The starting design was a 73-residue minibinder whose second and third helices lay against a putative PAS/PAC sensor protein from Methanoregula. All structures and binding effects described here were predicted by computation, not measured in a laboratory.

Starting design: GSKRWTEEDFDELQQRFIKTVEEGDTPENFRLRRQYFQEALAADQSFLKQGNLELANEAALLIMIIRRQVPDM

Target: MNPHSDPGRDRTALRERIIGMGETSLHKSYYPLLQQRLADLERFRALIDETNEMILVVQTPGNRCVDANHACTVQLGYTIAQLQDMDIFSLVALTKREQFRKVFAQAAATRAQEKIETDLFTSQDKVIPAEILIRFVTFDRQIYGVIVARDISERIRYERELVATQKKLNLINSLARTDVKSQIFIVRAYLDVLRQIAKHPEETAILDKLRDTTGEIQNHIELAENYQKLGLHAPRWQNFNEVLLYAISHIPPILLTRTTGMDRLEILADPLLEKGLTHLMEYLYASGGIAEPVRISFQENEGGLVISLEKTGTGIPAVQKESLFVWAPAKTTGPNLFFIREILDITGIGIKETGDPAMLCFEIRVPKGGYRFS

Co-folded model of the target and the binder:
Amino acid sequence: MNPHSDPGRDRTALRERIIGMGETSLHKSYYPLLQQRLADLERFRALIDETNEMILVVQTPGNRCVDANHACTVQLGYTIAQLQDMDIFSLVALTKREQFRKVFAQAAATRAQEKIETDLFTSQDKVIPAEILIRFVTFDRQIYGVIVARDISERIRYERELVATQKKLNLINSLARTDVKSQIFIVRAYLDVLRQIAKHPEETAILDKLRDTTGEIQNHIELAENYQKLGLHAPRWQNFNEVLLYAISHIPPILLTRTTGMDRLEILADPLLEKGLTHLMEYLYASGGIAEPVRISFQENEGGLVISLEKTGTGIPAVQKESLFVWAPAKTTGPNLFFIREILDITGIGIKETGDPAMLCFEIRVPKGGYRFS
Amino acid sequence: GSKRWTEEDFDELQQRFIKTVEEGDTPENFRLRRQYFQEALAADQSFLKQGNLELANEAALLIMIIRRQVPDM
């Protein structure tokens, strides 16, 4: 900031001198200033016309388009002159026009930015699904509505194609698993019959191994079915303590200790969170001393929230900690901890084992925005 | 709506549950155990709100015990 805001008498005299010099000098300096302002306006107009978003300006009262950028003519198929003869509501599909009017009026009344998804019609009667931002501004003592619309057709098509492909893959996988599941059930039925009539210890030992192996195949199929459900439904806010209690109700009783405030903790996670926690608690139940409690606590830090599940017992060697969460087909006995990591990943939640040689400690790391206290 | 659970309320819940186990595994007693499971969940929440971690942890243990006495939960 130049300090030329000196006391008023000096500025007044200087100003009058400049004005007196300025009839001839103003003429010369005014032309370069006009050229600079014109170039600035042309650059600004060119930048607006290069955007892919449709920008329309409407004037109140009447809500007629007074200006539109190049994207509007390209994407809607109207000329600038045609757009200037239209009201903004004519561009919106009839079935959605009343909702758009309500949001538009709310933007005008509150002067806050409003957002809506709607359908726009082109000059050739094609539908463009669009995300629209509306804001009213005052310029030169007049009120203008600025409407920014973005074509979301490609986003919608991609989302629909992804959903359709996922449904097809899920159906194919479900049919294949149903067939294998049925055959395994039949095999186990025959194994049960053979076990009842076997007389020799060698026979019963082999039959027990076959029963164990087919049981592991059955468990693997059930895990695959649960994994297929992963990500099918939107994440939801879940009370962590409530989900934990349902999860542990499926395992043998364990001693549990918790910290204050656990009842208020909610996290945003896939609906399969309960099943993932069941697997984790099954692992903790099977690990360490039978009488050792599982201690559950949480703490906020700069990165978000850390939920800790601790149990005294033989810890996991450092080189093996990550392998707990990796799917290993040859070792599908017991709970599968890769599943809870996959569930948590859907909403950006991490899990890792951080215990020492005398303790198991699982840390669930919830990012900011993924947790709240009710 | 949440009930503020007392230690006496929780003792009464435990006694009601034990009675259904002593009477045997009837369809009516399974229905009652399902009801008591829900009450134990409410007790757990109430004790946590009160900061009574000892009773909250006892409620969690009761939840797990009741669950094993109810088929197909």
């Amino acid at each position: 900031m130049n300090p030329h805001s000196d006391p008023g008498r000096d500025r007044t005299a200087l100003r009058e001198r400049i004005i007196g010099m300025g009839e001839t000098s103003l003429h010369k300096s005014y032309y370069p200033l006009l050229q600079q302002r014109l170039a600035d306006l042309e650059r600004f107009r060119a930048l607006i016309d290069e955007t892919n978003e449709m920008i329309l300006v409407v004037q109140t009262p009447g809500n007629r388009c007074v200006d539109a950028n190049h994207a509007c003519t390209v994407q809607l198929g109207y000329t600038i002159a045609q757009l200037q003869d239209m009201d903004i509501f004519s561009l919106v599909a009839l079935t959605k026009r009343e909702q758009f009017r309500k949001v538009f009026a709310q933007a005008a009344a509150t002067r806050a930015q409003e957002k809506i998804e709607t359908d726009l019609f082109t000059s050739q009667d094609k539908v463009i699904p669009a995300e629209i931002l509306i804001r009213f501004v005052t310029f030169d003592r007049q009120i203008y509505g600025v409407i920014v619309a973005r074509d979301i057709s490609e986003r919608i098509r991609y989302e629909r194609e992804l959903v359709a492909t996922q449904k097809k893959l899920n159906l194919i996988n479900s049919l294949a698993r149903t067939d294998v599941k049925s055959q395994i059930f039949i095999v186990r039925a025959y194994l049960d019959v053979l076990r009842q009539i076997a007389k020799h210890p060698e026979e019963t030992a082999i039959l027990d191994k076959l029963r164990d192996t087919t049981g592991e195949i059955q468990n693997h199929i059930e895990l695959a079915e649960n994994y297929q459900k992963l990500g099918l439904h939107a994440p939801r806010w879940q009370n962590f303590n409530e989900v934990l209690l349902y999860a542990i109700s499926h395992i043998p009783p364990i001693l549990l200790t918790r910290t204050t405030g656990m009842d208020r903790l909610e996290i945003l996670a896939d609906p399969l969170l309960e099943k993932g926690l069941t697997h984790l608690m099954e692992y903790l139940y099977a690990s360490g001393g039978i009488a050792e409690p599982v201690r559950i606590s949480f703490q906020e830090n700069e990165g978000g929230l850390v939920i800790s599940l601790e149990k005294t017992g033989t810890g996991i060697p450092a080189v093996q900690k990550e392998s707990l969460f990796v799917w290993a087909p040859a070792k599908t006995t017991g709970p599968n901890l890769f599943f809870i990591r996959e569930i948590l990943d859907i909403t950006g939640i991490g899990i890792k084992e951080t215990g020492d040689p005398a303790m198991l400690c699982f840390e669930i790391r919830v990012p900011k925005g993924g947790y709240r206290f009710s | 709506g949440s009930k503020r659970w007392t230690e006496e309320d929780f003792d009464e819940l435990q006694q009601r549950f034990i009675k259904t186990v002593e009477e045997g595994d009837t369809p009516e007693n399974f229905r009652l155990r399902r009801q008591y499971f829900q009450e134990a969940l409410a007790a757990d929440q109430s004790f946590l709100k009160q900061g009574n971690l000892e009773l909250a942890n006892e409620a969690a243990l009761l939840i797990m015990i009741i669950r094993r006495q109810v088929p197909d939960m």

Residues numbered in the 200s belong to the target, and all others to the binder. From helix 2, Phe37 and Leu41 covered the target helix around Leu245 and Tyr246, while Asp44 hydrogen-bonded to Asn241 and formed a salt bridge with Arg258. From helix 3, Ala56 and Asn57 hydrogen-bonded to the target strand carrying Arg258, and Met64 and Arg68 rested against the loop around Pro253.

## Step 1: positions 37 and 63

Under Phe37→Met + Ile63→Val, the predicted interface became much weaker. Phe37 had lain against the target's Tyr246 and Ser249, and Ile63 against Leu245. The variant could not be placed reliably, so its contacts were unknown. Losing an aromatic ring and shortening a neighboring side chain may have left this patch poorly covered.

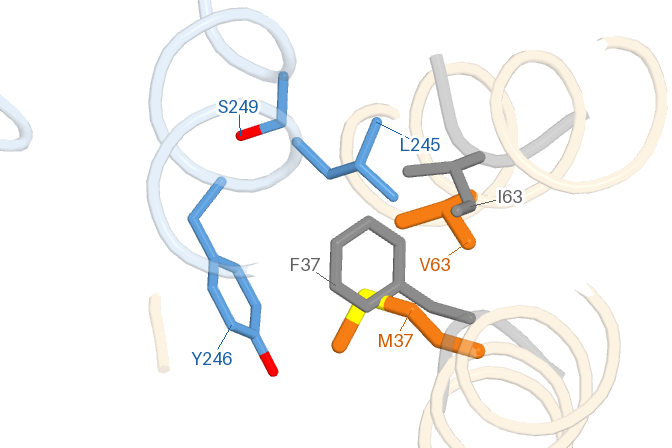
Phe37→Met + Ile63→Val near Leu245, Tyr246 and Ser249, with old side chains in gray, new ones in orange and target residues in blue. Here and below, any dashes link polar atoms that lie close in one sampled model; a bond that most other predictions lack is treated as absent in the text.

## Step 2: positions 53 and 69

Leu53→Glu + Gln69→Tyr loosened the binder's modelled hold on the target. Glu53 kept leucine's contacts with Thr259 and Thr260 and added a hydrogen bond to the Thr260 backbone. Position 69 made no lasting contact in either form. Elsewhere, the binder's Asn57 lost its hydrogen bond to Arg258, which may have outweighed the new bond.

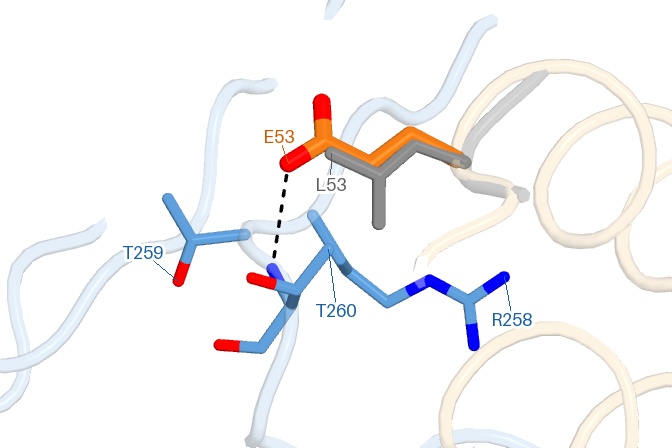
Leu53→Glu beside the target's Arg258, Thr259 and Thr260.

## Step 3: positions 51 and 61

The Gly51→Val + Leu61→Ile variant showed a large loss of predicted affinity. Gly51, in a binder loop, had no steady contact with the target, and Leu61 only grazed Pro253 and Ile254. No dependable complex emerged, and such sparse contacts did not explain why. Valine may have strained a turn that needed glycine's flexibility.

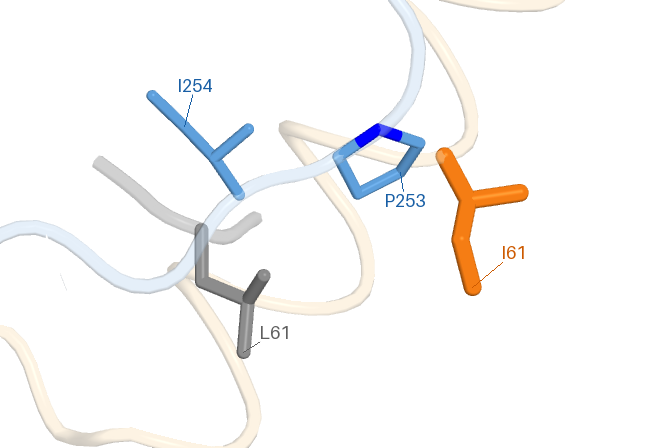
Leu61→Ile near the target's Pro253 and Ile254, with the variant overlaid on the earlier design's pose.

## Step 4: positions 37 and 67

With Phe37→Trp + Arg67→Asp, the computed interface weakened. Tryptophan still met the target's Tyr246 but no longer touched Ser249, while Asp67 stayed against Ser249 as arginine had. The larger ring may have fitted less well, although the charge reversal at 67 could also have been responsible.

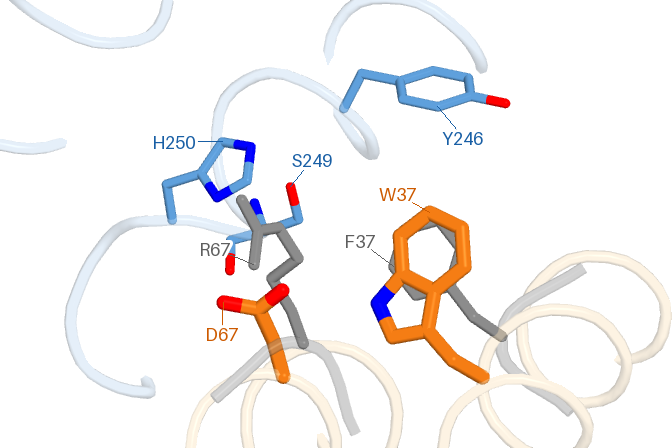
Phe37→Trp + Arg67→Asp by the target's Tyr246, Ser249 and His250.

## Step 5: positions 57 and 60

Asn57→Asp + Ala60→Gly left the predicted hold far looser. Asn57 had touched the target's Leu256 and Thr257 and hydrogen-bonded to Arg258 and the Leu256 backbone. Ala60 had brushed Leu245, Leu256 and Arg258. The variant's position was uncertain, but aspartate lacks asparagine's hydrogen-bond donor, and glycine tends to destabilize a helix, so either could have hurt.

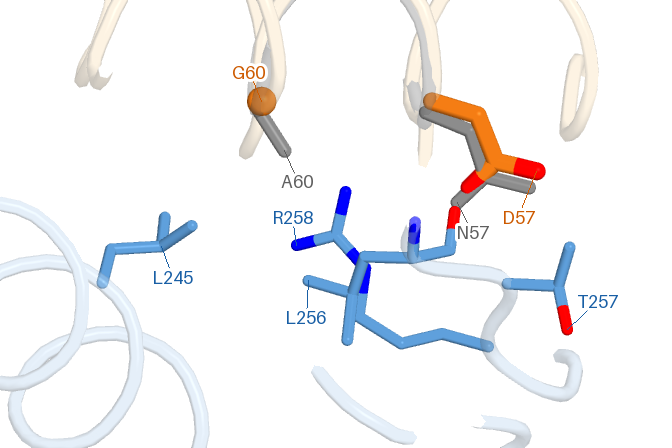
Asn57→Asp + Ala60→Gly facing the target's Leu245, Leu256, Thr257 and Arg258.

## Step 6: positions 60 and 61

For Ala60→Leu + Leu61→Gln, expected affinity fell sharply. Both original residues had touched the target only lightly, and the variant found no convincing placement. Leucine may have been too bulky for the space near Leu245, Leu256 and Arg258, though the more polar residue at 61 could not be ruled out.

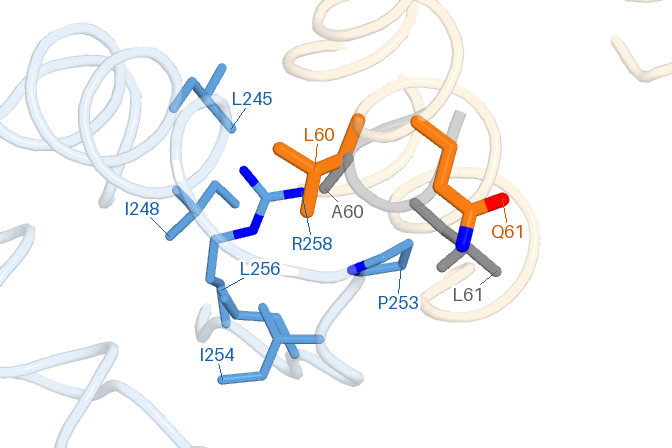
Ala60→Leu + Leu61→Gln amid the target's Leu245, Ile248, Pro253, Ile254, Leu256 and Arg258.

## Step 7: positions 45 and 64

Under Gln45→Arg + Met64→Gln, the predicted interface became stronger. Gln45 had only skimmed Asn241 and Asp263, whereas arginine formed a salt bridge with the target's Glu242. Gln64 kept methionine's contacts with Ile248 and Pro253 and traded the one with Ile254 for a hydrogen bond to that residue's backbone. Either new polar interaction may have offset the binder's Arg68 losing touch with Pro252. This variant replaced the starting design as the current lead.

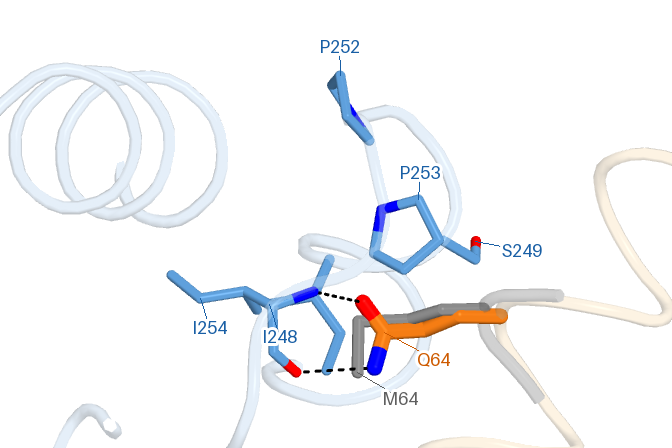
Met64→Gln beside the target's Ile248, Ser249, Pro252, Pro253 and Ile254.

## Step 8: positions 37 and 68

Phe37→Leu + Arg68→Glu greatly loosened the modelled hold relative to the current lead. Phe37 had rested on the target's Tyr246, and Arg68 on Pro253, but the variant's binding mode was unresolved. Removing the ring again coincided with a loss, though a negative charge beside the target loop may also have contributed.

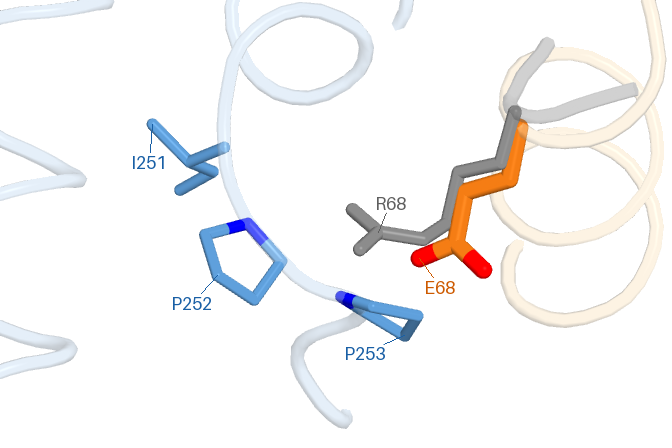
Arg68→Glu next to the target's Ile251, Pro252 and Pro253.

## Step 9: positions 48 and 56

The Leu48→Tyr + Ala56→Glu variant lost much of its predicted affinity. Leu48 had leaned on the target's Arg258 and Asp263, and the Ala56 backbone had hydrogen-bonded to Arg258. No trustworthy arrangement was obtained. Both replacements were larger and may have crowded Arg258, despite glutamate's complementary charge.

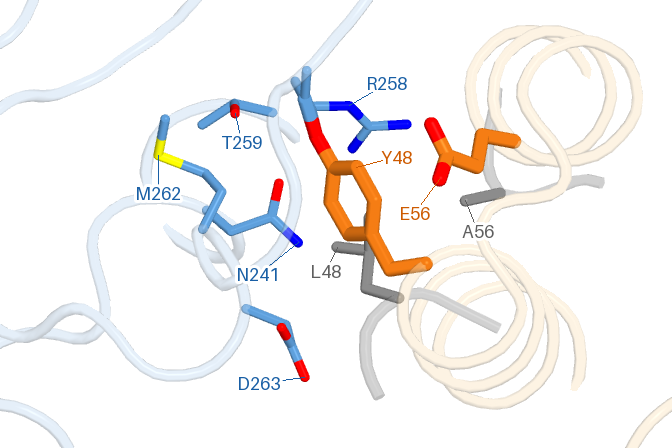
Leu48→Tyr + Ala56→Glu around the target's Asn241, Arg258, Thr259, Met262 and Asp263.

## Step 10: positions 49 and 68

With Lys49→Ala + Arg68→Gln, the computed interface strengthened. Ala49 remained at the fringe of the target's Asp263, and Gln68 kept the contact with Pro253, so the contacts did not explain the gain. Shedding long, positively charged side chains may have helped. Both substitutions joined the current lead.

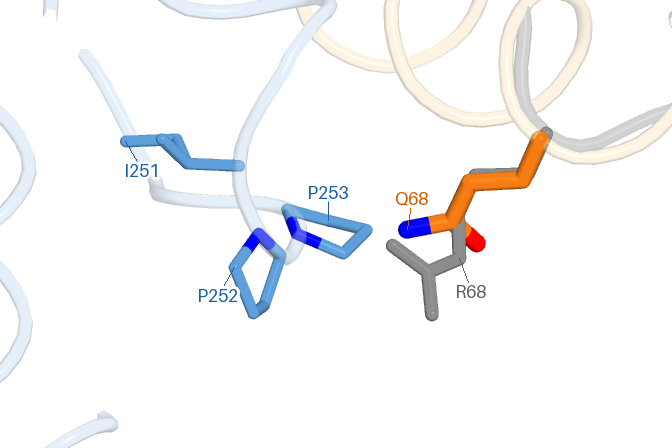
Arg68→Gln alongside the target's Ile251, Pro252 and Pro253.

## Step 11: positions 45 and 64

Arg45→Trp + Gln64→Asn made the predicted hold much looser. Tryptophan settled against the target's Asn239 and Asp263, giving up the salt bridge with Glu242. The shorter Asn64 still touched Pro253 but hydrogen-bonded to the backbones of Ile248 and Ile251 instead of Ile254. The binder's Leu48 also lost contact with Arg258. The new contacts apparently could not replace the old, though the two substitutions could not be judged separately.

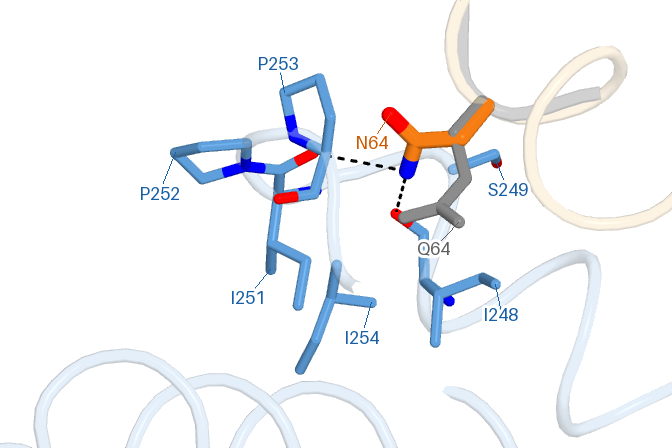
Gln64→Asn near the target's Ile248, Ser249 and Ile251 through Ile254.

## Step 12: positions 41 and 53

For Leu41→Glu + Leu53→Ile, expected affinity dropped steeply. Leu41 had covered the target's Leu245 and Tyr246, and Leu53 had touched Thr260. The variant could not be positioned with confidence. Putting a charge against that hydrophobic patch seemed the likelier cause, since isoleucine was the milder substitution.

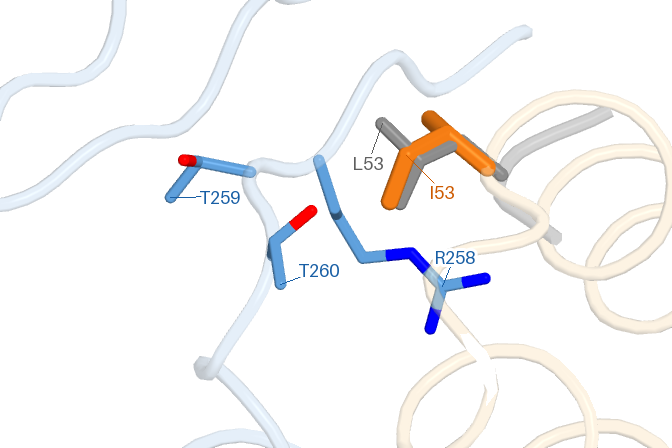
Leu53→Ile near the target's Arg258, Thr259 and Thr260.

## Step 13: positions 53 and 57

Under Leu53→Pro + Asn57→Asp, the predicted interface became far weaker. Where leucine had rested on the target's Thr260, proline only grazed it and Arg258. Asp57 formed a salt bridge with Arg258 but lost the hydrogen bond to the Leu256 backbone, and Leu48 slipped off Arg258. As in step 5, the missing donor may have mattered, while proline may have distorted helix 3.

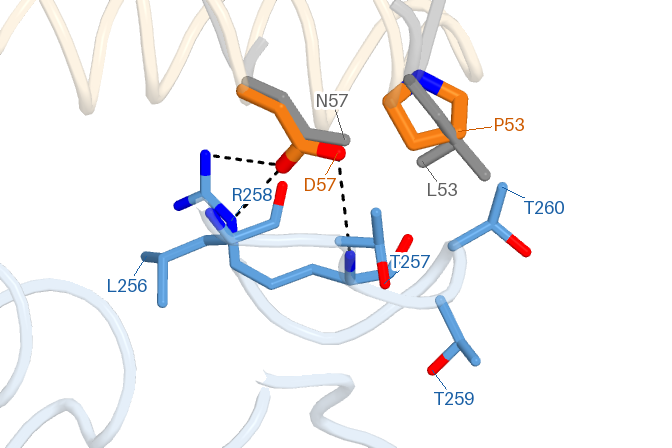
Leu53→Pro + Asn57→Asp along the target's Leu256 through Thr260.

## The final design

The best design came from step 10 and carried Gln45→Arg + Lys49→Ala + Met64→Gln + Arg68→Gln. It was predicted to bind far better than the start, with a confidently modelled interface that also included a hydrogen bond from Gln38 to the target's Tyr246.

Final design: GSKRWTEEDFDELQQRFIKTVEEGDTPENFRLRRQYFQEALAADRSFLAQGNLELANEAALLIQIIRQQVPDM

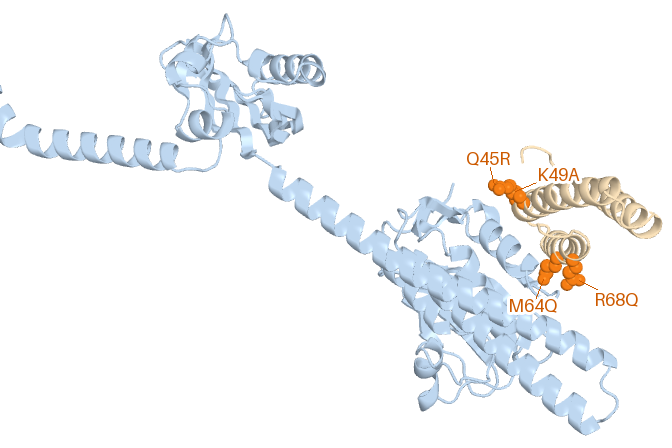
The final complex, with the target in pale blue, the binder in pale orange and side chains that differ from the start as orange spheres.

## What the target wants

Because substitutions came in pairs, preferences at single positions remained inferences. The predictions favored hydrophobic cover for the target's Leu245 and Tyr246, supplied by Phe37, Leu41 and Ile63. Around Arg258 they favored acidic Asp44, nonpolar Leu48, small alanines at 56 and 60, and Asn57, whose amide could also bond to the Leu256 backbone. Leu53 suited Thr260. At the edges, they favored a positive Arg45 opposite Glu242 and neutral glutamines at 64 and 68 along the Pro253 loop, with Gln64 long enough to reach the Ile254 backbone.

The predictions argued against replacing Phe37, charging position 41, adding bulk around Arg258, exchanging Asn57 for aspartate, or putting glycine or proline into helix 3.